# Reshaping a minibinder for DprA-like DNA processing chain A

The starting design was a 65-residue, three-helix minibinder set against DprA-like DNA processing chain A from Dolichocephalovirinae.

Target sequence: MLMVITGPRVKIARASVRNVLDILFPDPSQITMISGRAKGTDQFGEDWARDRGAGLIRVPIDDAYDGHNPYTAPKNRNQRMVDLKPQLCVGFPGHGGTNDMLDRCHKAGMTVWEVEFKGGDFEVWQWPNAREPKARLIAAGAH

Starting binder: MSEELKKKVEELQKIIEALVKKLMANPSLTSEEKVEAVEDEMDKHDPEAVKAYDEYLKENGYAVF

The binder cupped the target's loop residues Pro70 and Tyr71 with side chains from all three helices, including Ile16, Val20, Val35, Val38, Met42 and Leu57. Acidic residues on its second helix paired with target Arg9 and Lys39, while binder Asp54 reached target Tyr71 and Lys75.

All structures and effects here are computed predictions that have not been verified by experiment. Each variant was compared with the baseline, the best design up to that point. Residues belong to the binder unless marked as the target's.

## 1. Met42Val

Met42Val, in the second helix, was expected to enhance affinity and became the baseline. The shorter, branched valine still rested against target Tyr71, while in the tail Ala63 gained contact with target Thr72 and Phe65 with target Lys75. The benefit may therefore have been indirect.

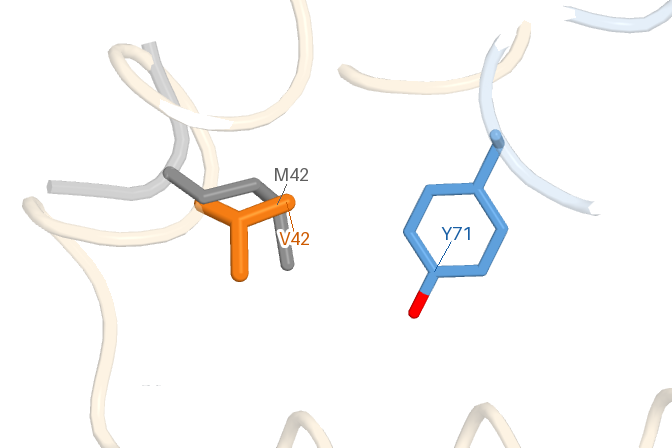
Met42Val beside target Tyr71, with the old side chain gray, the new one orange and the target residue blue. Here and below, any dashes link polar atoms that lie close in one sampled model; only those that persist from model to model count as bonds in the text.

## 2. Glu36Asp

Glu36Asp was predicted to be neutral and was not kept. Glutamate had formed a salt bridge with target Lys39 and a backbone hydrogen bond with target Arg9. The shorter aspartate made its salt bridge with that arginine instead, apparently an even trade.

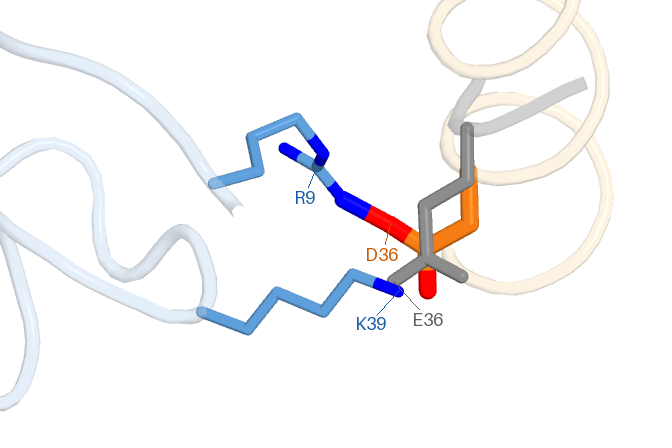
Glu36Asp with target Arg9 and Lys39.

## 3. Val50Phe + Lys51Asn

Predicted affinity hardly changed with Val50Phe + Lys51Asn, so the baseline stood. Both new third-helix residues met target His95, the asparagine through a hydrogen bond, but the salt bridge from Lys51 to target Asp103 disappeared. The binder also shifted and lost some packing around target Pro70, perhaps cancelling the gains.

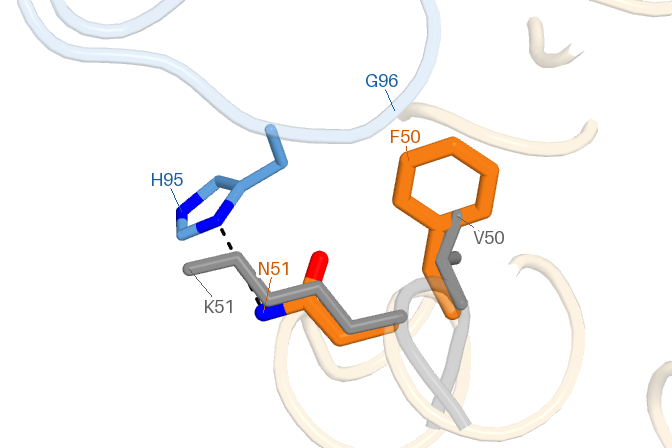
Val50Phe + Lys51Asn near target His95 and Gly96, with the old binder overlaid on the new pose.

## 4. Leu23Met + Met24Pro + Glu32Gln

The predicted effect of Leu23Met + Met24Pro + Glu32Gln was negative. Met24 had lain against target His68 and Pro70, whereas proline only grazed the histidine. Position 23 kept its contact and position 32 stayed peripheral. Proline, which also tends to disrupt helices, was a plausible cause, though it was not tested alone.

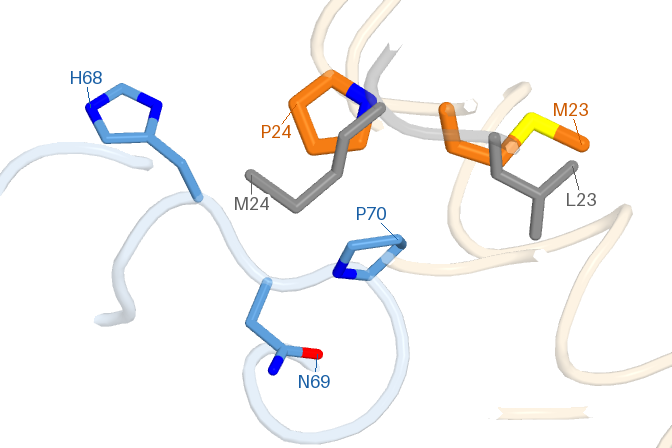
Leu23Met and Met24Pro beside target His68, Asn69 and Pro70.

## 5. Ile16Lys + Leu23Trp

Ile16Lys + Leu23Trp was expected to reduce affinity sharply, and the binder could not be placed reliably. Ile16 had touched target Tyr71, and Leu23 target Pro70. A charge in this nonpolar patch, a bulky ring, or both may have spoiled the fit.

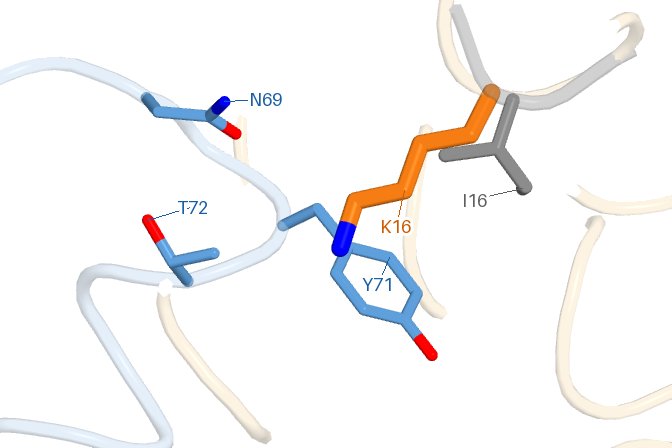
Ile16Lys, overlaid on the earlier pose, near target Asn69, Tyr71 and Thr72.

## 6. Leu23Ile + Lys34His + Asp43Phe

Leu23Ile + Lys34His + Asp43Phe was predicted to be neutral and was set aside. His34 preserved the lysine's contact with target Pro70, while Ile23 largely withdrew from it. Phe43 settled against target His95, which aspartate had only skimmed, possibly compensating.

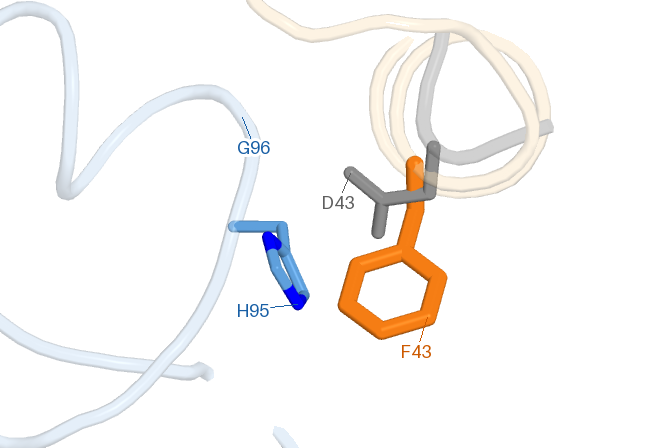
Asp43Phe with target His95 and Gly96.

## 7. Ile16Trp + Val35Pro + Phe65Gln

Predicted affinity decreased greatly with Ile16Trp + Val35Pro + Phe65Gln. Trp16 and Pro35 kept their predecessors' partners, and the tryptophan added a hydrogen bond to target Tyr71. Gln65, however, gave up the phenylalanine's packing against target Thr72, Lys75 and Arg104. That loss could have mattered, as could a proline inside the second helix or extra bulk at position 16.

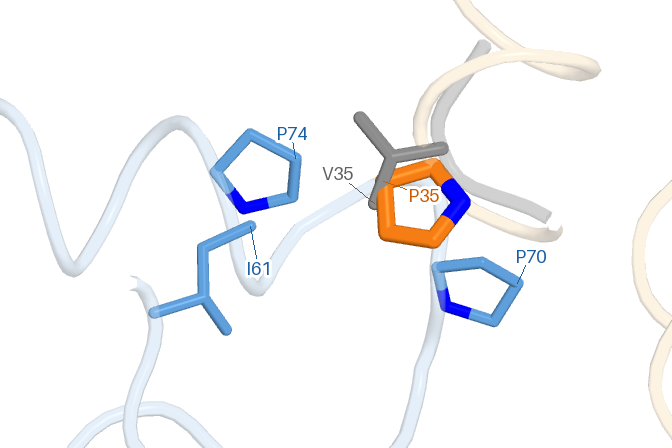
Val35Pro among target Ile61, Pro70 and Pro74.

## 8. Val42Leu + Asp54Leu + Phe65Leu

Val42Leu + Asp54Leu + Phe65Leu was predicted to be strongly deleterious, with no dependable binding geometry. Asp54 had made a hydrogen bond to target Tyr71 and a salt bridge to target Lys75, neither of which a leucine side chain can supply. Altered packing at positions 42 and 65 may have contributed too.

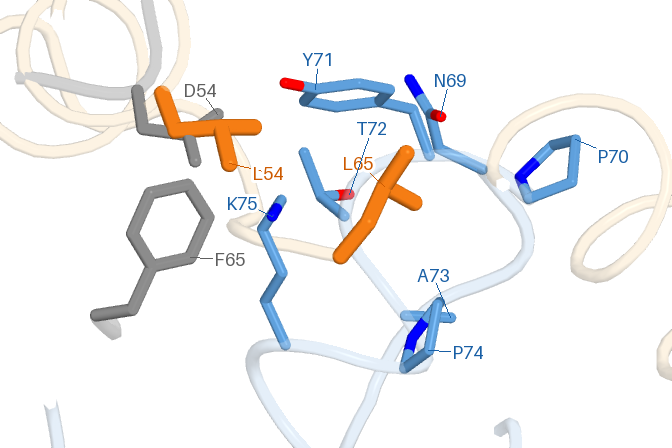
Asp54Leu and Phe65Leu, overlaid on the earlier pose, along target Asn69 to Lys75.

## 9. Val42Leu + Phe65Tyr

Val42Leu + Phe65Tyr was expected to reduce affinity. Leucine stayed against target Tyr71, but Tyr65 left the phenylalanine's site for target Asn76 and Gln79, and Ala63 lost target Thr72. The tail's new contacts seemed a poor substitute, although the leucine could also have played a part.

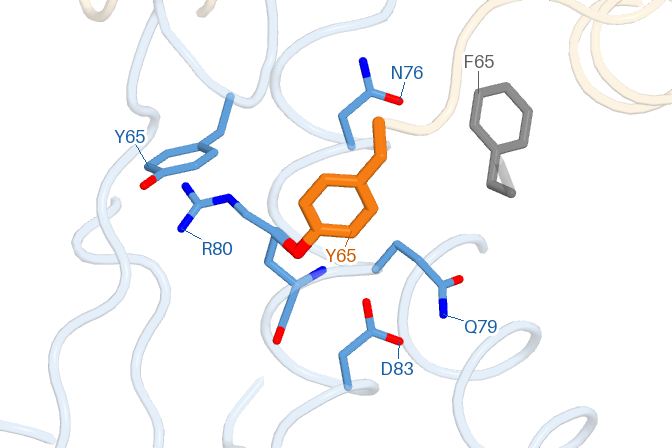
Phe65Tyr near target Asn76, Gln79 and Arg80, with the old binder overlaid on the new pose.

## 10. Glu32Gln + Glu36Arg + Val42Met

The predicted effect of Glu32Gln + Glu36Arg + Val42Met was positive, and all three swaps entered the baseline. Arg36 lost the glutamate's links to target Arg9 and Lys39, Gln32 brushed target Ile61, and the restored Met42 lay against target Tyr71.

As the binder shifted, its salt bridges rearranged: Asp43 replaced Glu39 and Asp40 in pairing with target Arg9, and Asp40 turned to target Lys39. This arrangement may explain the gain, but no single swap could be credited.

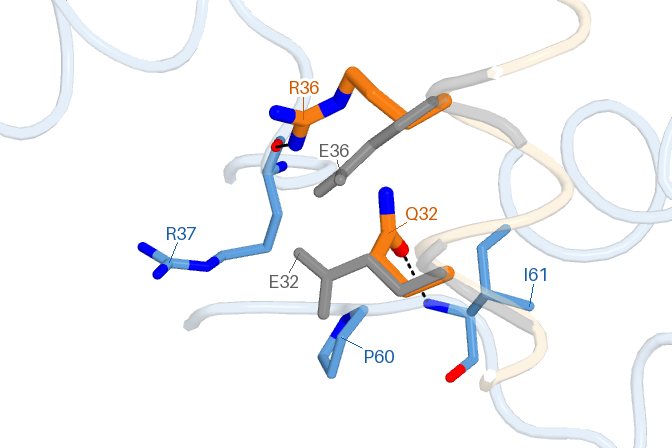
Glu32Gln and Glu36Arg near target Arg37, Pro60 and Ile61, with the old binder overlaid on the new pose.

## 11. Ile16Val + Glu39His + Leu57Ala

With Ile16Val + Glu39His + Leu57Ala, predicted affinity decreased steeply. Val16 scarcely reached target Tyr71, although Ala57 still touched it. His39 lay against target Arg9 and Pro74 but lacked the glutamate's charge. Thinner packing around the tyrosine and weaker attraction to the arginine were both plausible costs.

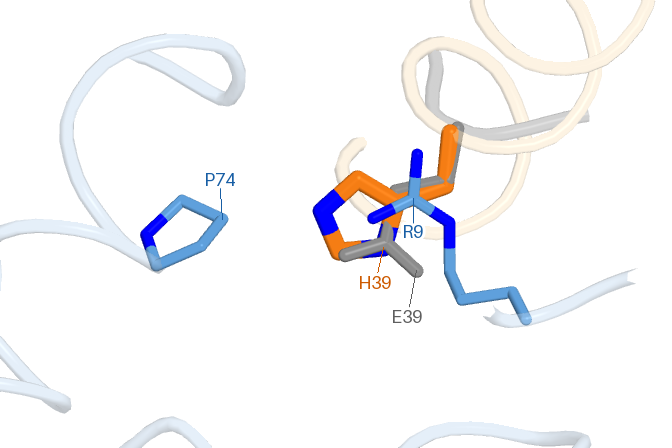
Glu39His with target Arg9 and Pro74.

## 12. Gln32Glu + Asp54Leu

Gln32Glu + Asp54Leu had a strongly negative predicted effect and left the binder's position uncertain. Earlier baselines had docked with Glu32, so suspicion fell mainly on removing the bonds from Asp54 to target Tyr71 and Lys75, as in variant 8.

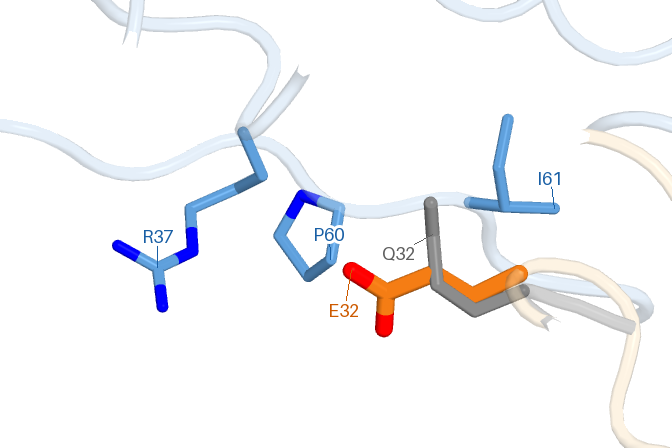
Gln32Glu, overlaid on the earlier pose, near target Arg37, Pro60 and Ile61.

## 13. Val35Ser + Glu39Leu

Val35Ser + Glu39Leu was predicted to be highly deleterious, and no convincing complex emerged. Val35 had nestled among target Ile61, Pro70 and Pro74, and Glu39 against target Arg9. The swaps probably mismatched both sites, offering a hydroxyl to a nonpolar patch and a hydrocarbon to a charged one.

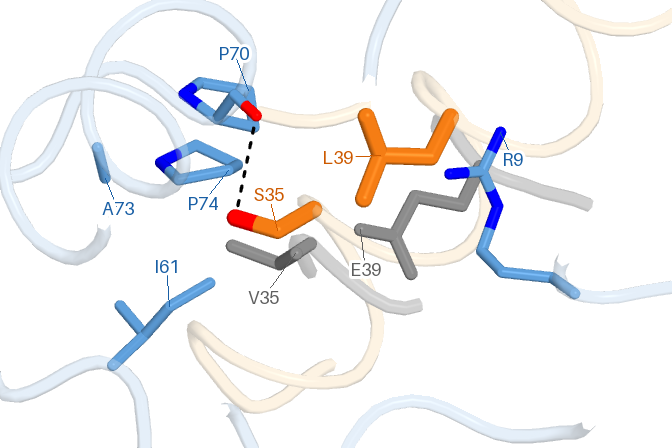
Val35Ser + Glu39Leu with target Arg9, Ile61, Pro70 and Pro74.

## 14. Val20Leu + Gln32Lys + Lys34Tyr

A large decrease in affinity was predicted for Val20Leu + Gln32Lys + Lys34Tyr, which could not be docked with confidence. Val20 and Lys34 had both bordered target Pro70, where bulkier replacements may have crowded the loop. Lys32 might also have been repelled by target Arg37.

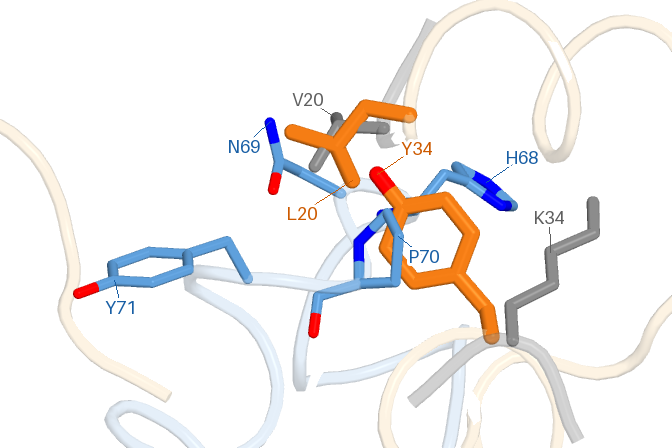
Val20Leu and Lys34Tyr, overlaid on the earlier pose, beside target His68 to Tyr71.

## 15. Leu23Ala + Tyr62Glu

Leu23Ala + Tyr62Glu was expected to reduce affinity greatly. In the tail, Tyr62 had covered target Tyr71, Thr72 and Lys75, whereas glutamate found no stable partner. Ala23 kept only a faint contact with target Pro70. Lost packing at both sites was the likely explanation.

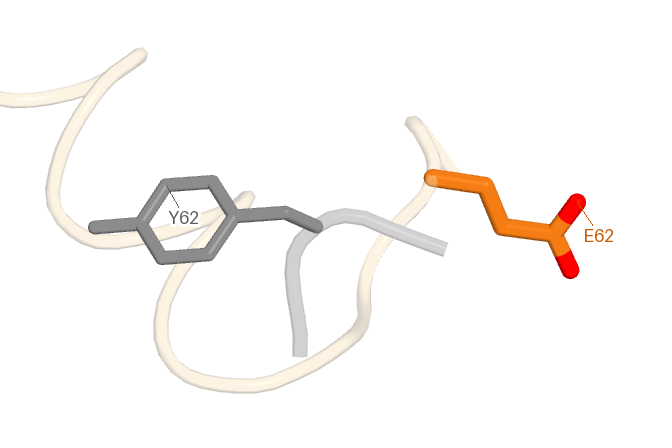
Tyr62Glu, with the old binder overlaid on the new pose and no target residue near enough to draw.

## 16. Arg36Glu + Ala63Pro

Predicted affinity increased with Arg36Glu + Ala63Pro, and both swaps were carried forward. Arg36 had only grazed target Arg37, while the restored glutamate formed a salt bridge with target Arg9. Where alanine had lacked a steady partner, Pro63 lay against target Tyr71 and made a backbone hydrogen bond to target Asn69. Proline may also have stiffened the tail. Together these gains apparently outweighed the departure of Leu23 and Met24 from target Pro70.

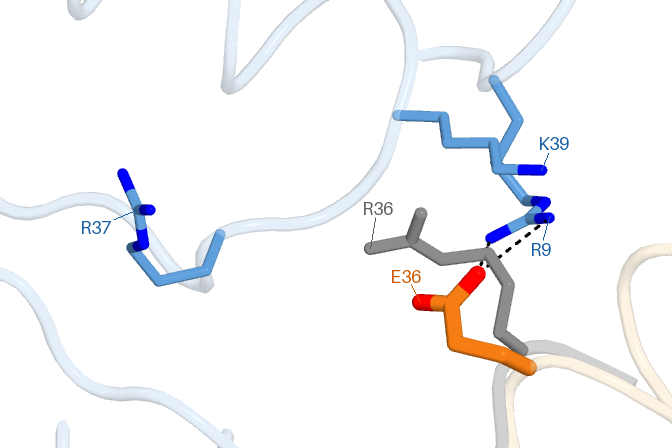
Arg36Glu with target Arg9, Arg37 and Lys39.

## 17. Ile16Phe + Glu39Met

The predicted effect of Ile16Phe + Glu39Met was strongly negative. Phe16 still met target Tyr71. Met39 stayed against target Arg9 and made a backbone hydrogen bond to it, but the salt bridge was gone and the binder shifted. Either the missing charge or the larger ring could have been responsible.

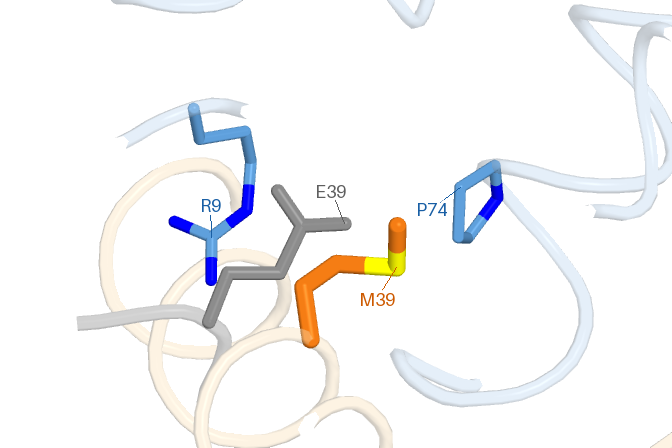
Glu39Met with target Arg9 and Pro74.

## The resulting design

Variant 16 was the best overall, with a confidently modelled interface and a large predicted improvement over the start.

Final binder: MSEELKKKVEELQKIIEALVKKLMANPSLTSQEKVEAVEDEMDKHDPEAVKAYDEYLKENGYPVF

Because positions 36 and 42 had reverted, it differed from the start only by Glu32Gln + Ala63Pro. Gln32 now rested against target Ile61, and Pro63 against target Tyr71.

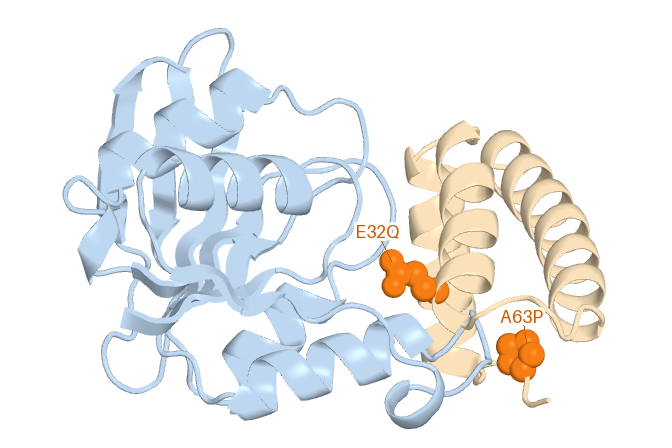
The final complex, with the target pale blue, the binder pale orange and the side chains changed by Glu32Gln + Ala63Pro as orange spheres.

## What this target wants from a binder

The predictions favored a close-fitting, mostly nonpolar cradle for target Pro70 and Tyr71, built from Ile16, Val20, Val35, Val38 and Leu57. A tail with aromatic Tyr62 and Phe65 around Pro63 completed it, and the best design carried neutral Gln32 beside target Ile61.

They also favored an acidic second helix, with Glu36, Glu39, Asp40 and Asp43 facing target Arg9 and Lys39. Positions 36 and 43 tolerated change, whereas every variant replacing Glu39 fared far worse. Asp54 also looked worth keeping, although its earlier bonds were not among the final contacts.

Most swaps came in groups, so the cautions are inferences. The predictions argued against resizing or charging position 16, putting proline in the contacting helices, making position 35 polar, placing hydrophobic residues at 39 or 54, and removing the tail's aromatic rings.